# Mutating a nanobody against a lumazine-binding protein from Weeksellaceae

The nanobody covered a patch of its target, a lumazine-binding protein from Weeksellaceae, where strands lie beside a helical stretch. The strands offered mostly hydrophobic and aromatic side chains, along with a glutamate, while the helical side was more polar. Every structure here was a computer model of the two proteins together, and every binding outcome was predicted from such models rather than measured.

Target sequence: MENKNANSITDYEAIINTMKTYTEGFRTGDTKIFNDVFTKDAVMYGYWNGHFVEGSIENLYASVKQAGAAPNIISHVSILDKTTTTALVRNEVEANATGDNFTEFHSLIKEGDVWKIVSKVFHKYDH

Starting nanobody: QVQLQESGGGLVQPGGSLRLSCAASGFTDSIKIMGWFRQAPGKEREFVAASLLYFPGTNYADSVKGRFTISTDNAKNTVYLQMNSLNSGDTAVYYCAAARSSRLTNVGPEDFDYWGQGTQVTVSS

Backbone model:
Amino acid sequence: MENKNANSITDYEAIINTMKTYTEGFRTGDTKIFNDVFTKDAVMYGYWNGHFVEGSIENLYASVKQAGAAPNIISHVSILDKTTTTALVRNEVEANATGDNFTEFHSLIKEGDVWKIVSKVFHKYDH
Amino acid sequence: QVQLQESGGGLVQPGGSLRLSCAASGFTDSIKIMGWFRQAPGKEREFVAASLLYFPGTNYADSVKGRFTISTDNAKNTVYLQMNSLNSGDTAVYYCAAARSSRLTNVGPEDFDYWGQGTQVTVSS
Repeated sequence: MENKNANSITDYEAIINTMKTYTEGFRTGDTKIFNDVFTKDAVMYGYWNGHFVEGSIENLYASVKQAGAAPNIISHVSILDKTTTTALVRNEVEANATGDNFTEFHSLIKEGDVWKIVSKVFHKYDH
Repeated sequence: QVQLQESGGGLVQPGGSLRLSCAASGFTDSIKIMGWFRQAPGKEREFVAASLLYFPGTNYADSVKGRFTISTDNAKNTVYLQMNSLNSGDTAVYYCAAARSSRLTNVGPEDFDYWGQGTQVTVSS
């Protein structure tokens, strides 16, 4: 029996809405928005100007507070795969507050009725 | 092993400015955060400011926000503290500190792995 529950349109829309809220945190520079998007112990990894970055997602919040709003930020989200409780997302990001562009991979978990990001892994482009 | 050496302390008038420096040497590749604490006589060592070394991000104690600015020069393994609008409450020994943890919101002395010897800042007329 094929069951559409793991692929319900409502879950796809909810995951996309979490990523839109994530982008809104950058657009406005309001880091309180990230409390609705990330789990408490979420983590971030990537390379920044050749240096390995790792640790708590709170380092992203500090970075956004320092850099301020990104009024021209744009993003494109692709859901790579999901289950009823987990998701993998690719996010293309352009024009953040420092003028940088990224490809990001996010892992999400469903907590109750809300999808939240547990990890951010980013690639920063040079230009 | 990491060694931290502060400089730039001294005597300054109320409303004046000072710039502290801290140079790190030894096995510095593992350090993720550098920052500053201060200790007045008879008081506990308190957090002042910290910066991620290789990613944008800073944290400040409420008592210094807007007056103090932390910055880094990673080519020299050095952190700076620009202290403006100084008042008598800023009189303390200022300690450079470094941590292998990248958790910028940790503000306790026990969250930092390496310490300098301290530099005296005195604000008086």

Residues are numbered sequentially along each chain, not by an antibody scheme. The binder's CDR2 loop spanned the strands and the helical stretch, while CDR3 met target E54, E58 and N59. From CDR1, K32 formed a salt bridge with target E54. Each variant was made from the working design, meaning the best one up to that point.

## 1. L52A, F55M and T58D

In the binder's CDR2, L52 rested against target N59, F55 lay against target M44, W48, V53 and S63, and T58 hydrogen-bonded to target Q66. With all three mutated, computed binding went down sharply, and the starting nanobody remained the working design. The variant could not be placed reliably on the target. Lost hydrophobic bulk may have mattered, but no single mutation could be blamed.

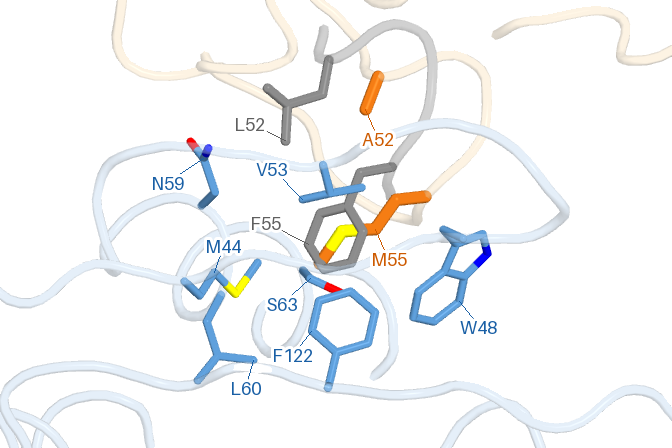
Binder F55M and L52A near target M44, W48, V53 and N59, with old side chains in gray, new ones in orange and target residues in blue. Throughout, dashed lines are the polar contacts of just the one model drawn; the text follows the consensus of the predictions, so the two can differ.

## 2. T105V

T105, in CDR3, touched target E58 and hydrogen-bonded to it. Swapping in valine left computed binding about the same, and the mutation was not kept. Valine, similar in shape but without a hydroxyl, still leaned on E58, which suggested that the hydrogen bond was dispensable.

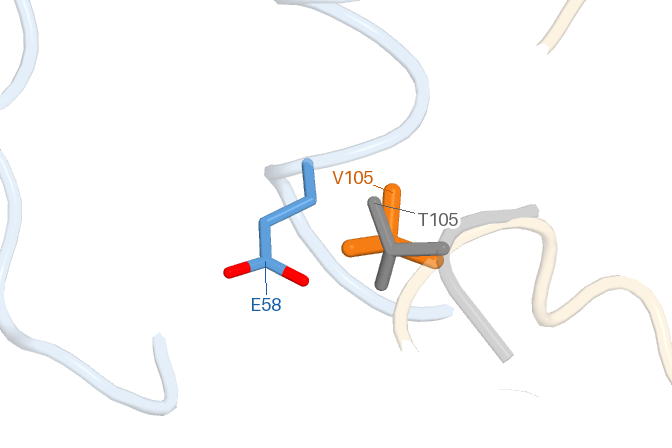
Binder T105V beside target E58.

## 3. F55W

Tryptophan replaced the binder phenylalanine that sat against target M44, W48, V53 and S63. Computed binding went down. The modelled complex was too uncertain to show new contacts, though the double ring may have been too large for this site.

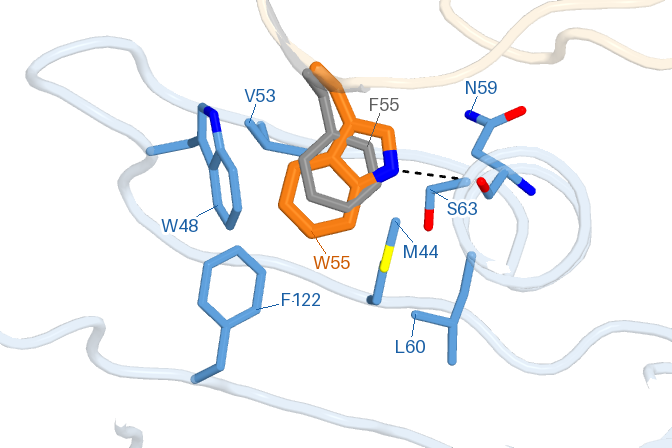
Binder F55W among target M44, W48, V53 and S63.

## 4. P56N

Binder P56 pressed against target W48, and its backbone hydrogen-bonded to target S63. With asparagine there, computed binding went down. No dependable binding geometry emerged, but a flexible, polar residue would plausibly give up both proline's nonpolar contact and its restraint on the loop.

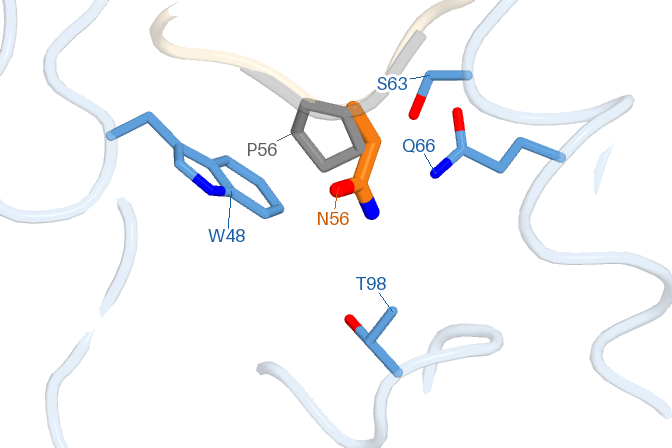
Binder P56N near target W48, S63 and Q66.

## 5. Y54F, G57V and T58N

Binder Y54 lay against target H51, while G57 and T58 hydrogen-bonded to target Q66, the glycine through its backbone. The three mutations together sent computed binding down. The nanobody's position became uncertain, so the cause stayed open. One possibility was that a branched valine crowded the target helix.

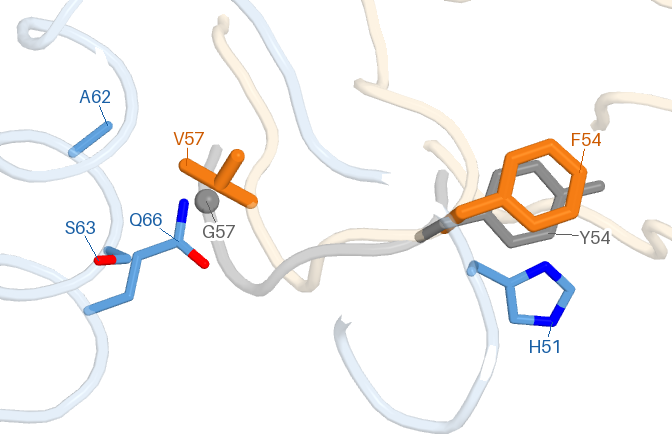
Binder G57V and Y54F with target H51, A62, S63 and Q66.

## 6. Y54F, G57E and T58L

The same binder residues, facing target H51 and Q66, were mutated again, now with glutamate at 57 and leucine at 58. Computed binding went down a long way. No trustworthy contacts could be read. Glutamate may have been hard to accommodate, and leucine's side chain cannot hydrogen-bond, but the effects were not separated.

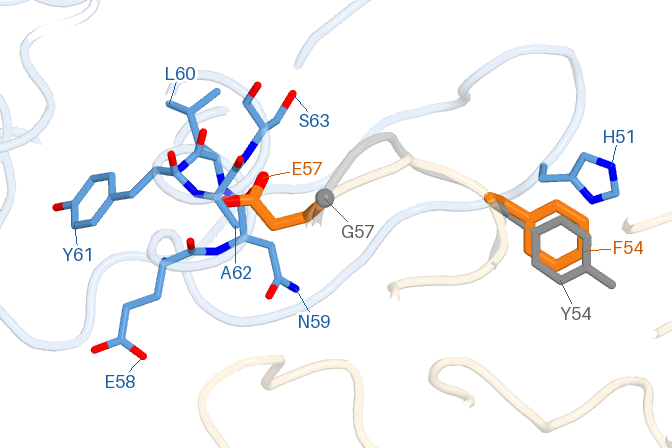
Binder Y54F and G57E, laid onto the earlier design's pose, near target H51, N59, A62 and S63.

## 7. L52S, Y54W and F55P

These mutations replaced the binder side chains covering target N59, H51 and the patch around M44, W48 and V53. Computed binding went down steeply, and the model settled on no clear arrangement. Proline at 55 removed an aromatic ring and put two prolines in a row, which could have distorted CDR2, although the other mutations may have contributed.

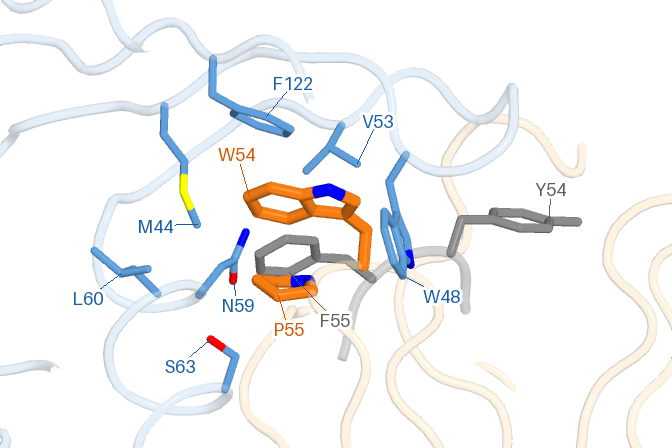
Binder F55P and Y54W with target M44, W48, V53 and S63.

## 8. G57R

Binder G57, whose backbone bonded to target Q66, was now mutated alone. Arginine drove computed binding far down. Its contacts could not be established, but so long a side chain probably lacked room next to the target helix.

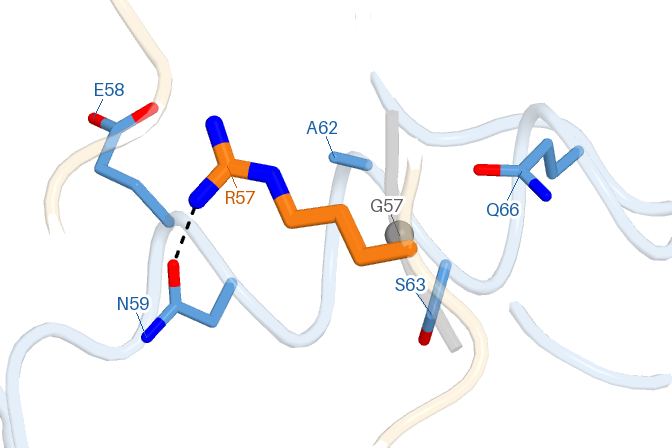
Binder G57R near target N59, A62, S63 and Q66.

## 9. T105S

Serine kept the hydroxyl of binder T105, which bonded to target E58, and dropped its methyl group. Computed binding held roughly level, so the starting nanobody was still the working design.

S105 retained the hydrogen bond but not the packing. Elsewhere, binder K32 settled against target E54, and binder R103 gained a salt bridge to target D41 and contact with target S56. Backbone bonds from binder P56 and T58 to target S63 and Q66 disappeared, so gains and losses may have cancelled.

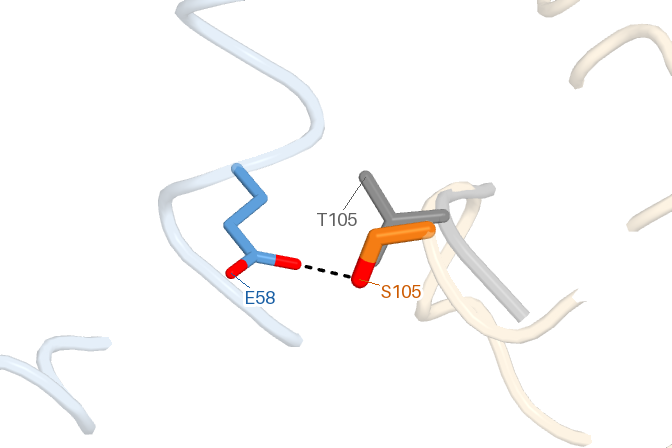
Binder T105S beside target E58.

## 10. L52S, F55M and T58H

Binder L52 had contacted target N59, F55 the hydrophobic strand patch, and T58 target Q66. When they were replaced together, computed binding went down. No reliable complex was available to explain why, though this variant, like the first, shortened residue 52 and removed the ring at 55.

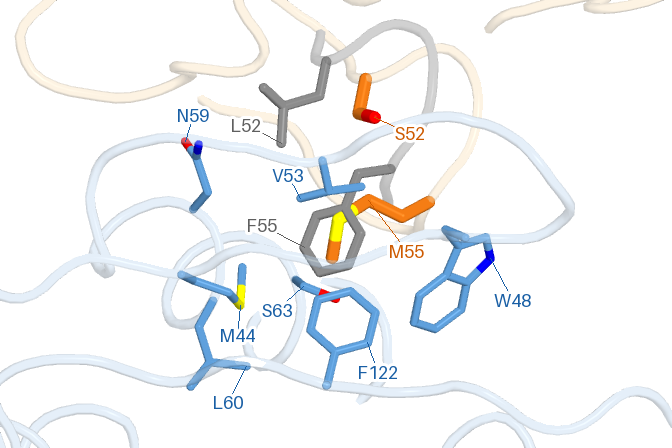
Binder F55M and L52S near target M44, W48, V53 and N59.

## 11. F55Y, T58S and T105V

Here the binder's F55, on the strand patch, gained a hydroxyl. T58, bonded to target Q66, lost a methyl, and T105, bonded to target E58, became valine. Computed binding went up, and this variant became the working design.

Y55 kept phenylalanine's partners, S58 kept the side-chain bond to Q66, and V105 rested on E58. Binder residues 57 and 58 lost their backbone bonds to Q66, as did binder L104 to target N59, so the contacts did not explain the gain. Since T105V alone had changed little, F55Y, T58S or the combination was the likelier source.

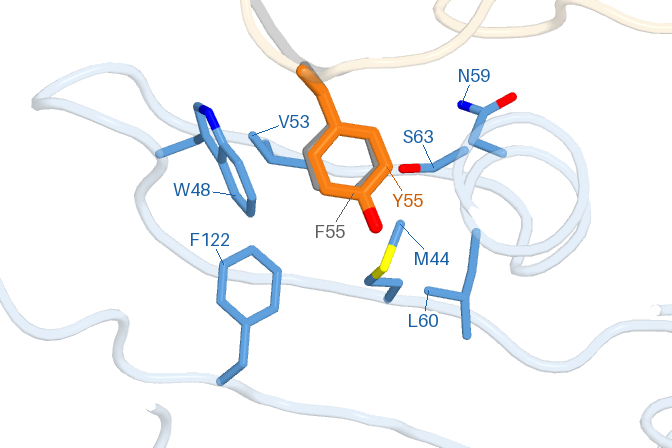
Binder F55Y among target M44, W48, V53 and S63.

## 12. P56I, S102V and L104H

Binder P56 met target W48 and S63. In CDR3, S102 hydrogen-bonded to the backbone of target E54 and, through its own backbone, to target N59, while L104 only grazed target N59 and A62. Computed binding went down heavily, and the mutations were discarded. The binding geometry was unresolved, with the loss of the proline ring and of the serine hydroxyl both reasonable suspects.

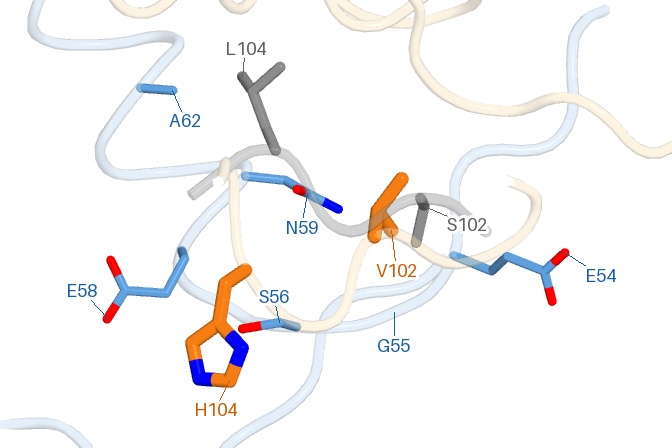
Binder S102V and L104H near target E54, N59 and A62.

## 13. G57A

In the working design, binder G57 made only glancing contact with target A62, S63 and Q66. Adding a methyl group sent computed binding up by a large margin, and G57A was carried forward.

A57 nestled against target A62 and S63. It probably filled a shallow gap beside the helix, and may also have steadied the loop. A gap with room for only a methyl would fit the arginine result, as well as the variants that carried valine or glutamate here.

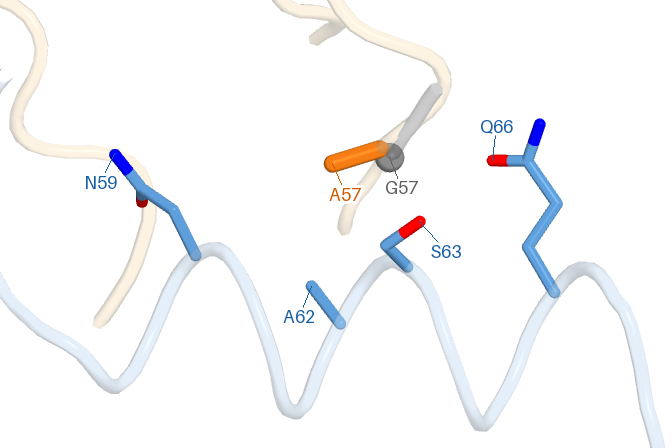
Binder G57A beside target A62, S63 and Q66.

## 14. R103K

R103, in CDR3, had no lasting contact with the target in the working design. With lysine, which kept the positive charge, computed binding went up, and the mutation joined the working design. K103 found no consistent partner either, leaving the gain unexplained by contacts.

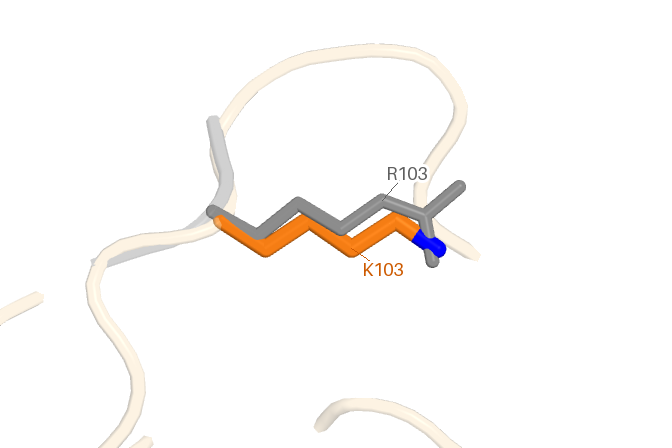
Binder R103K, with no target residue close enough to be drawn.

## 15. P56D

Binder P56 still lay against target W48, with its backbone bonded to target S63. Aspartate brought computed binding down sharply, so proline stayed. D56 preserved the backbone bond but lost the contact with W48. As in the asparagine variant, a polar group was probably a poor substitute for a rigid, nonpolar ring beside tryptophan.

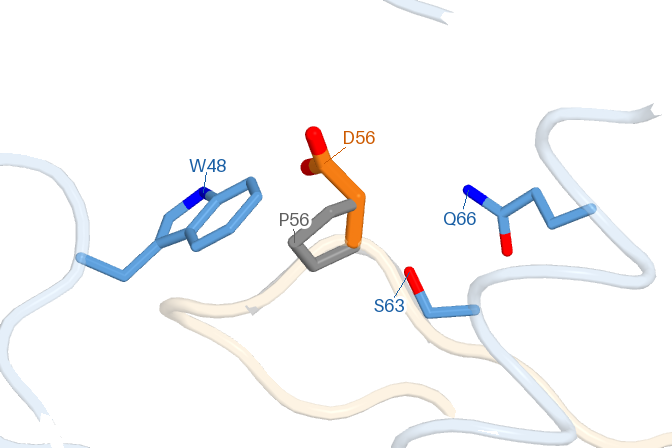
Binder P56D near target W48, S63 and Q66.

## 16. Y54G

This mutation removed the binder side chain that rested on target H51. Computed binding went down, and tyrosine was retained. G54 merely brushed target W48 and H51, suggesting that the ring had supplied useful contact, or that glycine loosened the loop.

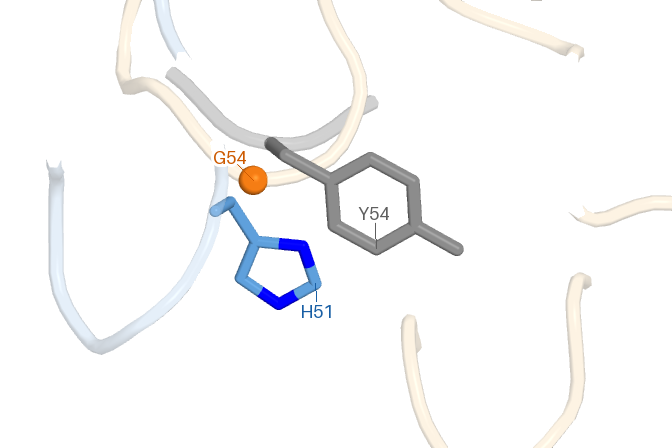
Binder Y54G beside target H51.

## The final design and what the target favored

The best design was variant 14, carrying F55Y, G57A, T58S, R103K and T105V. Its computed binding was far above that of the starting nanobody, and its interface was modelled with confidence.

Final nanobody: QVQLQESGGGLVQPGGSLRLSCAASGFTDSIKIMGWFRQAPGKEREFVAASLLYYPASNYADSVKGRFTISTDNAKNTVYLQMNSLNSGDTAVYYCAAARSSKLVNVGPEDFDYWGQGTQVTVSS

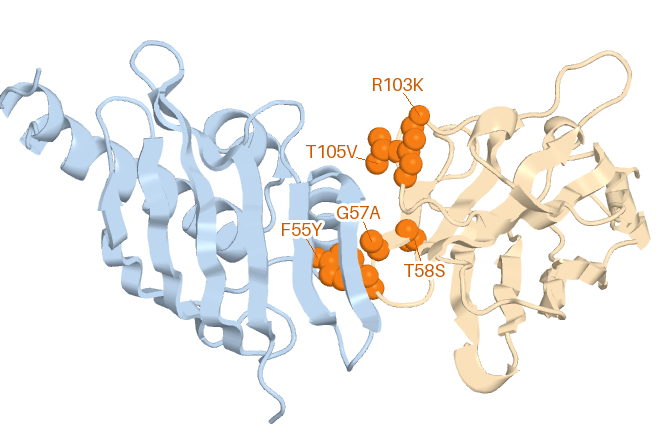
The whole final complex, with the target in pale blue, the binder in pale orange and side chains that differ from the start as orange spheres.

The predictions favored a closely fitted CDR2. Toward the strands, that meant a single aromatic ring at binder position 55 against target M44, W48 and V53, proline at 56 against target W48, and tyrosine at 54 against target H51. Toward the helix, alanine at 57 against target A62 and S63 gave the clearest gain from one mutation. A small hydroxyl-bearing residue suited position 58, where the final serine bonded to target Q66 through side chain and backbone.

The final model also kept binder L52 on target N59, binder K32 paired with target E54, and binder S102 bonded to target E54 and N59, though none of these positions was tested alone. Binder position 105 tolerated threonine, serine or valine, and lysine was preferred to arginine at 103.

The predictions argued against tryptophan at binder position 55, polar replacements for P56, large side chains at 57, and stripping the side chain from 54. They favored small, chemically similar substitutions that preserved the binder's cover over the hydrophobic strand patch.